Target, a bacterial HEPN domain-containing protein: MTTREDNPQDWFLFGADRLRGADVLFQAQGVTYLGIEALHEAVERYLKGYLVSKEQKLERTHDLARLLERAMAFDDGFEPYTLLADDLTQRFRAQHYPGGDLTDVGADYEALRKKAGDLIDLILKLTPQKHSK

Starting design, a 93-residue minibinder: DDDDRREDLEKEERRLRRRIRWHRRVLRRYKARFRKYLRKYRRYRRSGDDDDEAAIRRLRVLLAFALADIARSLYKLKQYRSELREVEEEKRQ

Co-folded model of the target and the binder:
């Protein structure tokens, strides 16, 4: 079954896949660079799914603060997640390059993961499933 | 009619003020991050330790991201403030 860029639920499918991957990695190995990337990619897909549900054209970006800014045009409930979005984006960028260590990007992962979950829950609450038939 | 026009202008004013507040908030973070990375970069450069070459290259990349973030937010602030002035002017008519 071919997934569709204009279907919010397909973006959520991709986001859930990444989130599950991040959780499996954390349970198996604790904080990892790959887990940081997967958590960021999960939130990105959920934010893009939300924007698609608001009939917005997507841009190719990994900047969650920018995606969150666009989401805030439709609901003020996103405002508490401004720091989370910036923090995830910074960790995503920083973990791609040698010369740092895991503490730079992995600190407080469980708190970060919990707040990312809260944002994802908000997105799902604001994006009721449409009949696709 | 004038009620619909005023409602539309009030809605746009609120939208623009939210976007300005948001960019002011994130701009403070981007500038603080740029200054932090710049201090680390200068410290590594002064030491001259060959073991720090990867860290220096990484900081150059992170500095470039921070500069791009600053530039984008300054541009958006200029744009939104200009639009807000136009809305405020139109409300006075």
């Amino acid at each position: 079954m071919t997934t569709r860029e204009d279907n919010p639920q397909d973006w959520f499918l991709f986001g859930a896949d990444r989130l599950r991957g991040a959780d499996v990695l954390f349970q198996a190995q604790g904080v990892t660079y790959l887990g940081i990337e997967a958590l960021h990619e999960a939130v990105e897909r959920y934010l893009k799914g939300y924007l698609v549900s608001k009939e917005q054209k997507l841009e190719r970006t990994h900047d969650l603060a920018r995606l969150l800014e666009r989401a805030m045009a439709f609901d003020d409930g996103f405002e508490p997640y401004t720091l989370l979005a910036d923090d995830l984006t910074q960790r995503f960028r920083a973990q791609h390059y040698p010369g740092g260590d895991l503490t730079d990007v992995g600190a407080d992962y469980e708190a970060l993961r919990k707040k990312a979950g809260d944002l994802i829950d908000l997105i799902l609450k604001l994006t009721p499933q449409k009949h696709s038939k | 009619d004038d009620d619909d026009r005023r409602e539309d202008l009030e809605k746009e004013e609120r939208r623009l003020r939210r976007r300005i507040r948001w960019h002011r908030r994130v701009l403070r973070r981007y500038k603080a991050r740029f200054r932090k990375y710049l201090r680390k970069y200068r410290r590594y450069r002064r030491s001259g330790d060959d073991d720090d070459e990867a860290a220096i290259r990484r900081l150059r990349v992170l500095l470039a991201f921070a500069l791009a973030d600053i530039a984008r937010s300054l541009y958006k602030l200029k744009q939104y403030r200009s639009e807000l002035r136009e809305v405020e002017e139109e409300k006075r008519q």

The site was a largely helical, acidic surface of the target, including Glu69, Asp76, Glu79 and Asp86, that continued past Arg93 and Ala94 into a loop running from Tyr97 to Gly100. The binder's first helix faced the acidic stretch, mainly with arginines and Trp22, while its second helix lay against Arg93 and the loop. All structures and changes in binding described here were computed, not measured. Each mutant was made from, and compared with, the baseline, meaning the best design up to that point. Mutations always refer to the binder.

## Mutant 1

The p.Arg25Asn mutation left predicted binding essentially unchanged and was not kept. Arg25, in the first helix, had rested against target Glu79 and formed a salt bridge with it. The shorter, neutral asparagine made no stable contact, suggesting that this ion pair contributed little.

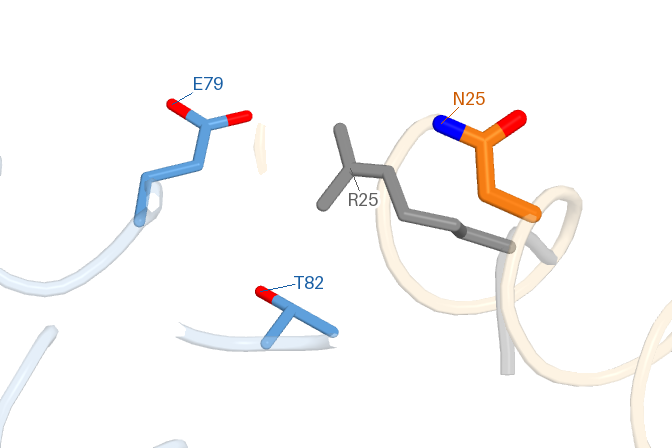
The p.Arg25Asn mutation near target Glu79 and Thr82, with the old side chain gray, the new one orange and target residues blue. Each close-up shows one of several predicted models, with close polar atoms joined by dashes; the discussion ignores those that don't recur across predictions.

## Mutant 2

With p.Arg58Phe, predicted binding was much weaker. From the second helix, Arg58 had hydrogen-bonded to the backbone of target Ala94 and Tyr97, lain against Tyr97, Gly99 and Gly100, and paired with Asp104. The mutant could not be placed reliably on the target and was discarded. Phenylalanine offers neither charge nor side-chain hydrogen bonds, both of which probably helped arginine hold this loop.

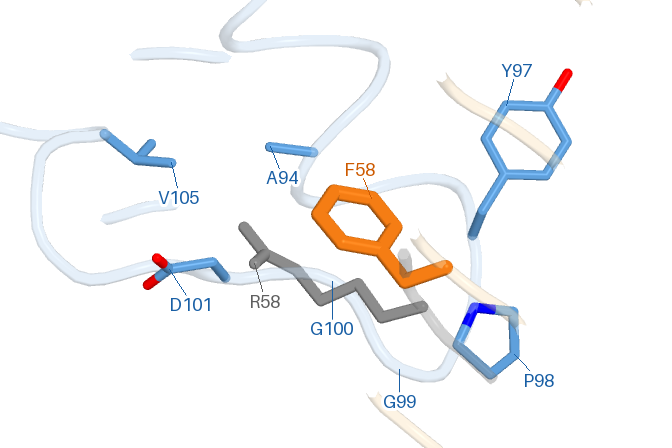
The p.Arg58Phe mutation beside target Ala94 and the loop around Tyr97 to Gly100.

## Mutant 3

Together, p.Arg19Lys, p.Arg25Val and p.Arg58Phe were predicted to diminish binding sharply, and none was kept. Arg19 had only grazed target Glu69 and Ala73, Arg25 had paired with Glu79, and Arg58 had gripped the loop. No dependable binding mode emerged. Because p.Arg58Phe had done the same alone, the other two mutations could not be judged.

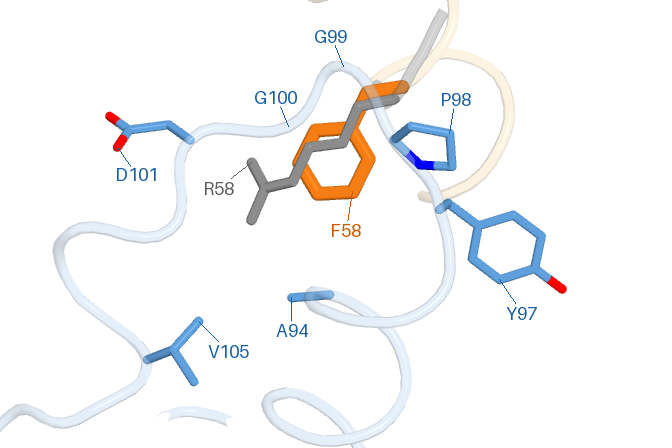
The p.Arg58Phe mutation of this mutant, with target Ala94, Tyr97, Gly99 and Gly100.

## Mutant 4

Predicted binding was far weaker for the combination of p.Ala54Leu, p.Leu62Phe and p.Phe65Trp, which was rejected. All three enlarged side chains in the second helix. Leu54 lost alanine's faint contact with target Pro98 and Gly99. Phe62 extended from target Ala94 to Arg93, Gly99 and Gly100, and Trp65 touched Tyr97 as well as Arg93.

The binder also shifted: its Arg18 exchanged target Asp76 for Glu79, its Arg19 took up Asp76, and its Trp22 left Ala65 and Glu69 while gaining Leu83. The added bulk may have pushed the helices out of their fit, although no single mutation could be blamed.

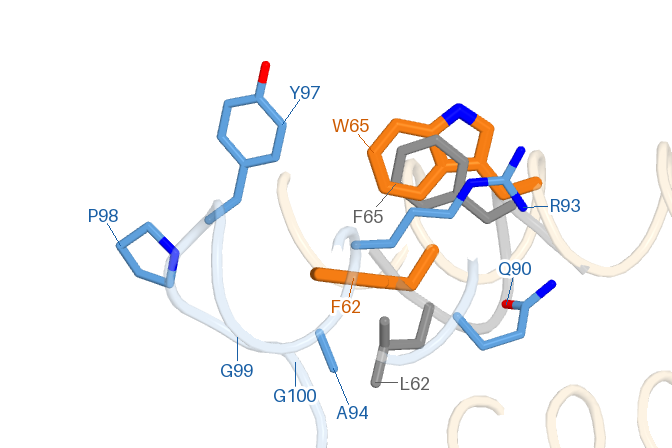
The p.Leu62Phe and p.Phe65Trp mutations among target Arg93, Ala94, Tyr97, Gly99 and Gly100.

## Mutant 5

The p.Asp69Gln mutation was predicted to diminish binding greatly and was set aside. Binder Asp69, in the second helix, had formed a salt bridge with target Arg93 while lying close to the like-charged Asp63. Glutamine removed both the attraction and the repulsion, and no convincing complex was obtained. The attraction apparently mattered more.

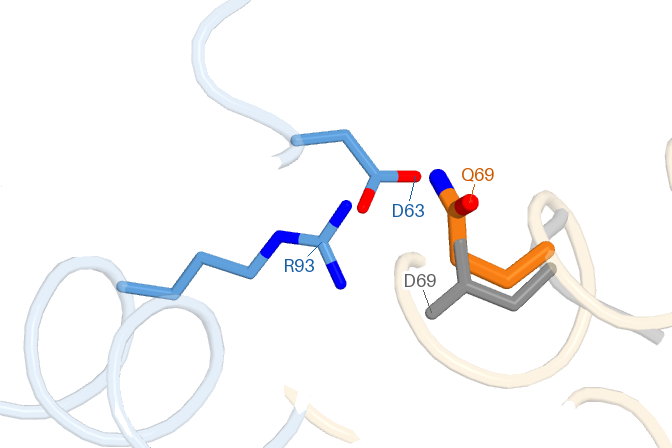
The p.Asp69Gln mutation near target Asp63 and Arg93, with the mutant laid onto the earlier design's pose.

## Mutant 6

For p.Asp69Ile, predicted binding was much weaker, and the baseline stood. Isoleucine put a hydrophobic side chain where aspartate had paired with target Arg93, and the binder's position again became uncertain. With polar and nonpolar neutral replacements faring alike, the negative charge was the likely requirement.

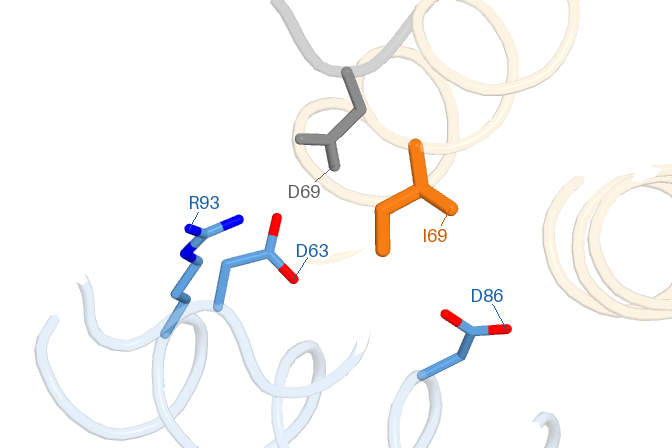
The p.Asp69Ile mutation with target Asp63, Asp86 and Arg93.

## Mutant 7

The p.Ala55Lys mutation was predicted to boost binding substantially, and this mutant became the baseline. Lysine, in the second helix, leaned on target Gly99 just as alanine had, while binder Trp22 gained a hydrogen bond to target Thr82. A longer, positive side chain might suit the edge of an acidic surface, but these contacts did not account for so large a gain.

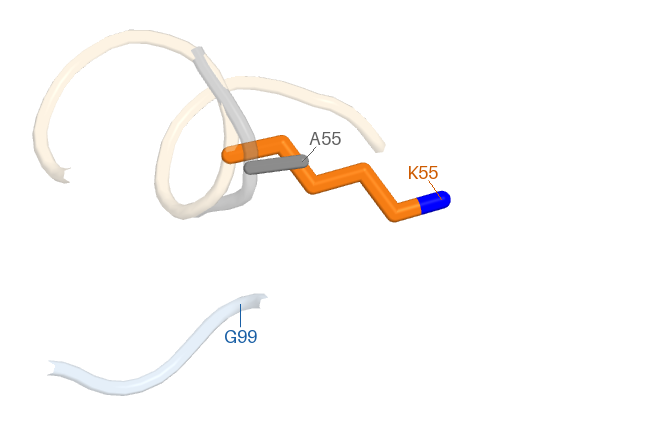
The p.Ala55Lys mutation next to target Gly99.

## Mutant 8

Predicted binding hardly moved with p.Arg18Gly, so arginine was retained. Arg18, in the first helix, had packed against and paired with target Asp76, whereas glycine made no lasting contact. The hydrogen bond from binder Tyr37 to target Gln90 also disappeared. Neither interaction seemed essential; exposed salt bridges often add little because water competes for both partners.

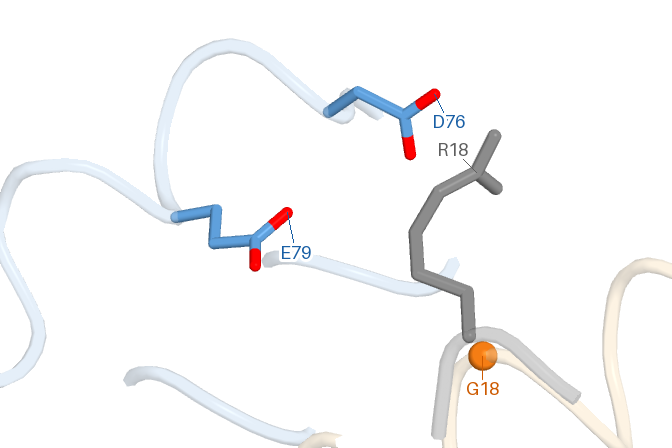
The p.Arg18Gly mutation opposite target Asp76 and Glu79.

## Mutant 9

With p.Val26Leu, predicted binding was stronger, and the mutation joined Lys55 in the baseline. Val26, in the first helix, had scarcely reached target Thr82, but leucine packed against both Thr82 and Asp86. Binder Arg18 also gained a salt bridge to target Glu79, and Arg19 a hydrogen bond to the backbone of target Glu69. The longer side chain, which also favors helices more than valine does, plausibly filled a gap at the interface.

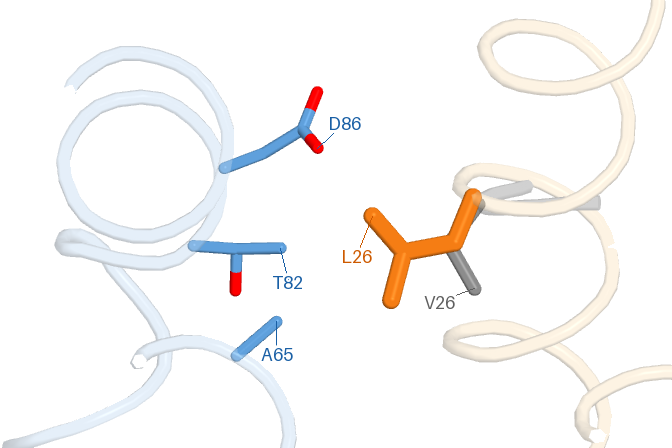
The p.Val26Leu mutation facing target Ala65, Thr82 and Asp86.

## Mutant 10

The p.Glu7Ala mutation made no appreciable difference to predicted binding and was not adopted. Neither residue at this position, early in the first helix, made steady contact with the target, so the lost charge was presumably too remote to matter.

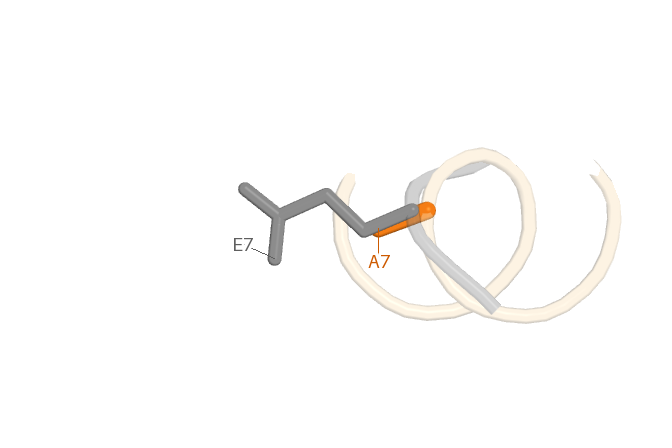
The p.Glu7Ala mutation, with no target residue close enough to draw.

## Mutant 11

Predicted binding stayed about level after p.Tyr75Arg, and the baseline was unchanged. Neither side chain engaged the target from this position in the second helix. Extra positive charge without a partner apparently brought no benefit, even against an acidic site.

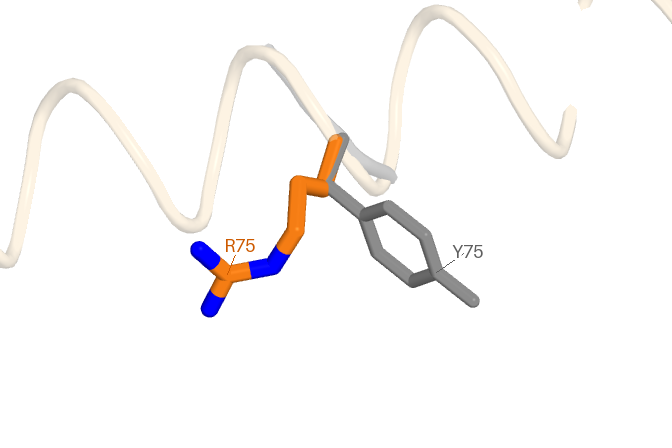
The p.Tyr75Arg mutation, with no target residue near enough to show.

## Mutant 12

The p.Ala68Gly mutant was on a par with the baseline in predicted binding and was not pursued. Neither residue held a target contact, although binder Arg29 gained a salt bridge to target Asp87. Glycine tends to loosen a helix, but no net cost was evident in the second helix here.

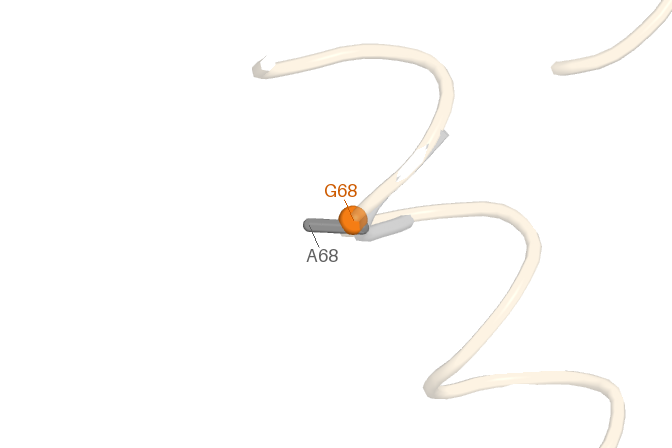
The p.Ala68Gly mutation, with no target residue within drawing range.

## Mutant 13

The p.Lys76Leu mutation was predicted to diminish binding markedly and was rejected. Lys76, in the second helix, had only brushed target Glu69, and leucine made no stable contact. Binder Arg19 and Arg58 also lost their hydrogen bonds to the backbone of target Glu69 and Tyr97, respectively. So slight a direct contact did not explain the penalty, though lysine's charge may have attracted the acidic surface from a distance.

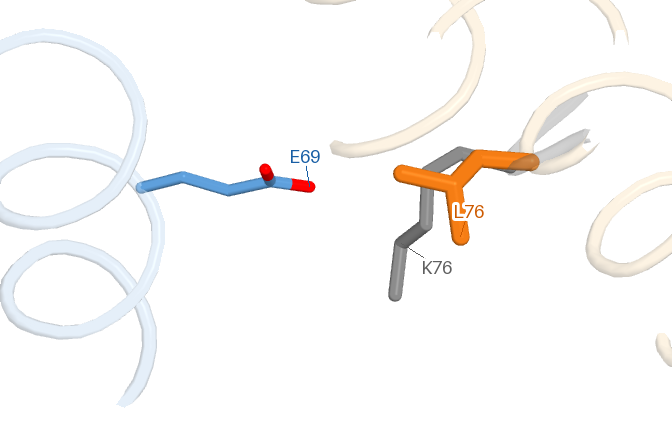
The p.Lys76Leu mutation near target Glu69.

## Mutant 14

With p.Arg72Gln, predicted binding was neither stronger nor weaker to any clear degree, and arginine stayed. Arg72, in the second helix, had paired with target Glu69 but also pressed against the like-charged Arg66. Glutamine gave up both contacts, and binder Lys76 now lay near Arg66. The lost attraction and relieved repulsion may have roughly cancelled.

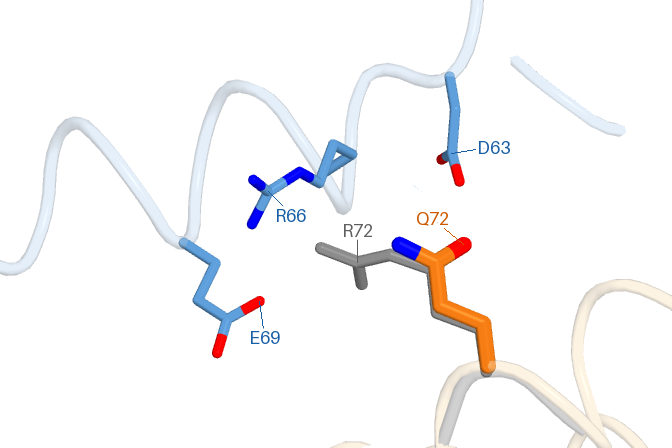
The p.Arg72Gln mutation with target Asp63, Arg66 and Glu69.

## Mutant 15

The p.Val61Thr mutation had little effect on predicted binding and was not carried forward. Threonine, in the second helix, rested on target Tyr97 as valine had. The two share a branched shape, which seemed sufficient for this contact even with a hydroxyl replacing a methyl group.

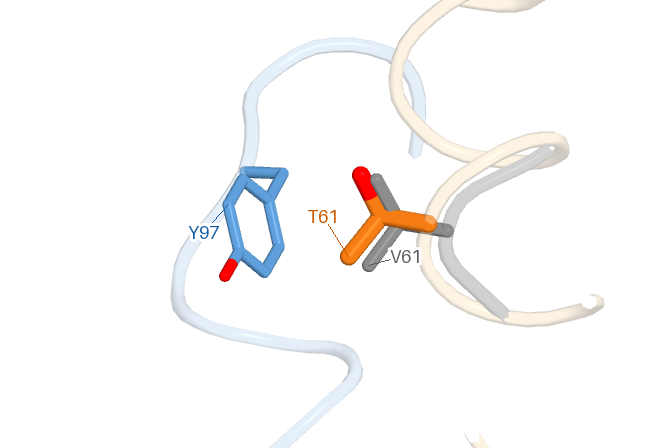
The p.Val61Thr mutation against target Tyr97.

## Mutant 16

Predicted binding was much the same with p.Arg18Met, which was not kept. Arg18 had by now been pairing with both Asp76 and Glu79 of the target; methionine instead packed against target Met72, and binder Tyr37 stopped packing on target Gln90. As glycine had also been tolerated, position 18 appeared to need neither charge nor bulk.

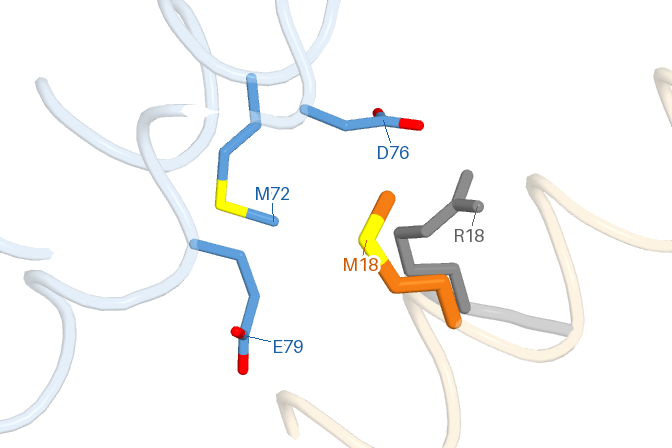
The p.Arg18Met mutation among target Met72, Asp76 and Glu79.

## Mutant 17

The p.Phe65Tyr mutation left predicted binding about where it was, so phenylalanine remained. Both rings packed against target Arg93, a common partner for aromatic side chains, and the added hydroxyl found no evident role. Binder Arg33 gained a hydrogen bond to target Gln90, while Arg58 lost its bond to the Tyr97 backbone. That bond had also vanished with p.Lys76Leu, so its loss alone probably did not explain that mutant's penalty.

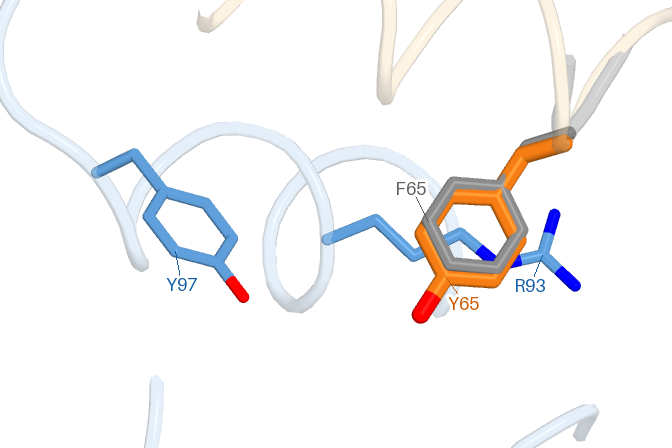
The p.Phe65Tyr mutation beside target Arg93 and Tyr97.

## Mutant 18

In combination, p.Trp22Ile, p.Tyr30Arg and p.Leu74His were predicted to boost binding, and all three entered the baseline. Trp22 had spread across target Ala65, Glu69, Met72, Glu79 and Thr82, hydrogen-bonding to the last; the smaller isoleucine kept only the packing on Glu79 and Thr82. Tyr30 had lain at the fringe of target Ala65 and Asp86, whereas arginine packed against Asp86 and formed a salt bridge with it. Position 74, in the second helix, made no steady contact before or after.

The first helix also changed partners. Binder Arg15 met target Asp76, Arg19 moved from Glu69 to Met72, and His23 stopped packing on Glu69. The new ion pair and a less bulky residue at position 22 were both plausible contributors, but none of the three mutations was tested alone.

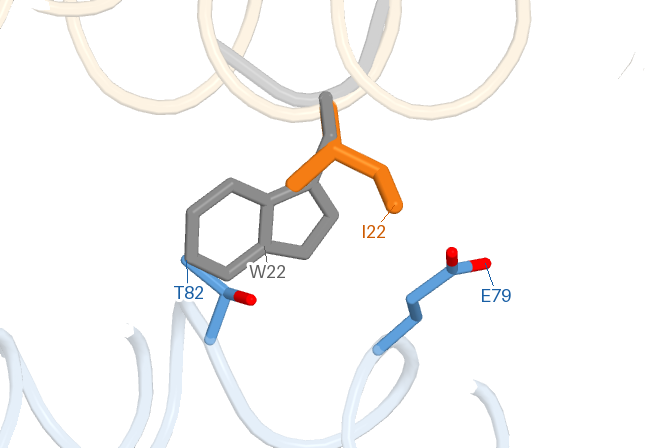
The p.Trp22Ile mutation near target Glu79 and Thr82, with the old binder laid onto the new pose.

## Mutant 19

The p.Gln79Glu mutation produced no clear change in predicted binding and was not retained. Neither side chain at this position in the binder's second helix made steady target contact, which probably explains why the added negative charge was tolerated.

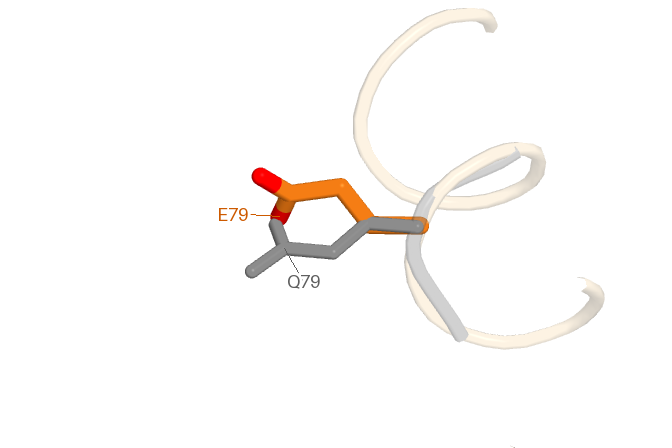
The p.Gln79Glu mutation, with no target residue close enough to appear.

## The final design and what the target favored

The best design was mutant 18, carrying p.Trp22Ile, p.Val26Leu, p.Tyr30Arg, p.Ala55Lys and p.Leu74His. Its interface was modelled with confidence, and its predicted binding was far stronger than that of the starting design.

Final sequence: DDDDRREDLEKEERRLRRRIRIHRRLLRRRKARFRKYLRKYRRYRRSGDDDDEAKIRRLRVLLAFALADIARSHYKLKQYRSELREVEEEKRQ

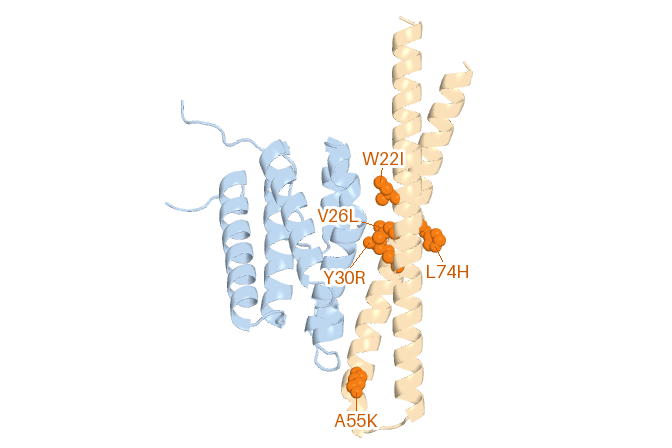
The whole final complex, with the target pale blue, the binder pale orange and side chains that differ from the start as orange spheres.

In the second helix, the predictions favored Arg58 hydrogen-bonding to the target backbone beside the Tyr97 loop, a negative charge at binder position 69 opposite target Arg93, and lysine at positions 55 and 76. Lys55 lay against target Gly99, and Lys76 formed a salt bridge with target Glu69 in the final model. Between these positions, valine or threonine at 61 suited target Tyr97, and phenylalanine or tyrosine at 65 suited Arg93.

In the first helix, the predictions favored leucine at 26, which finally packed on target Leu83 and Asp86, and, as part of a joint change, isoleucine at 22 against Thr82 and arginine at 30 against Asp86. The salt bridges of binder Arg18, Arg25 and Arg72 could each be given up with little predicted cost. The changes to avoid were an aromatic ring in place of Arg58, neutral replacements for binder Asp69, a hydrophobic residue in place of Lys76, and enlarging positions 54, 62 and 65 all at once.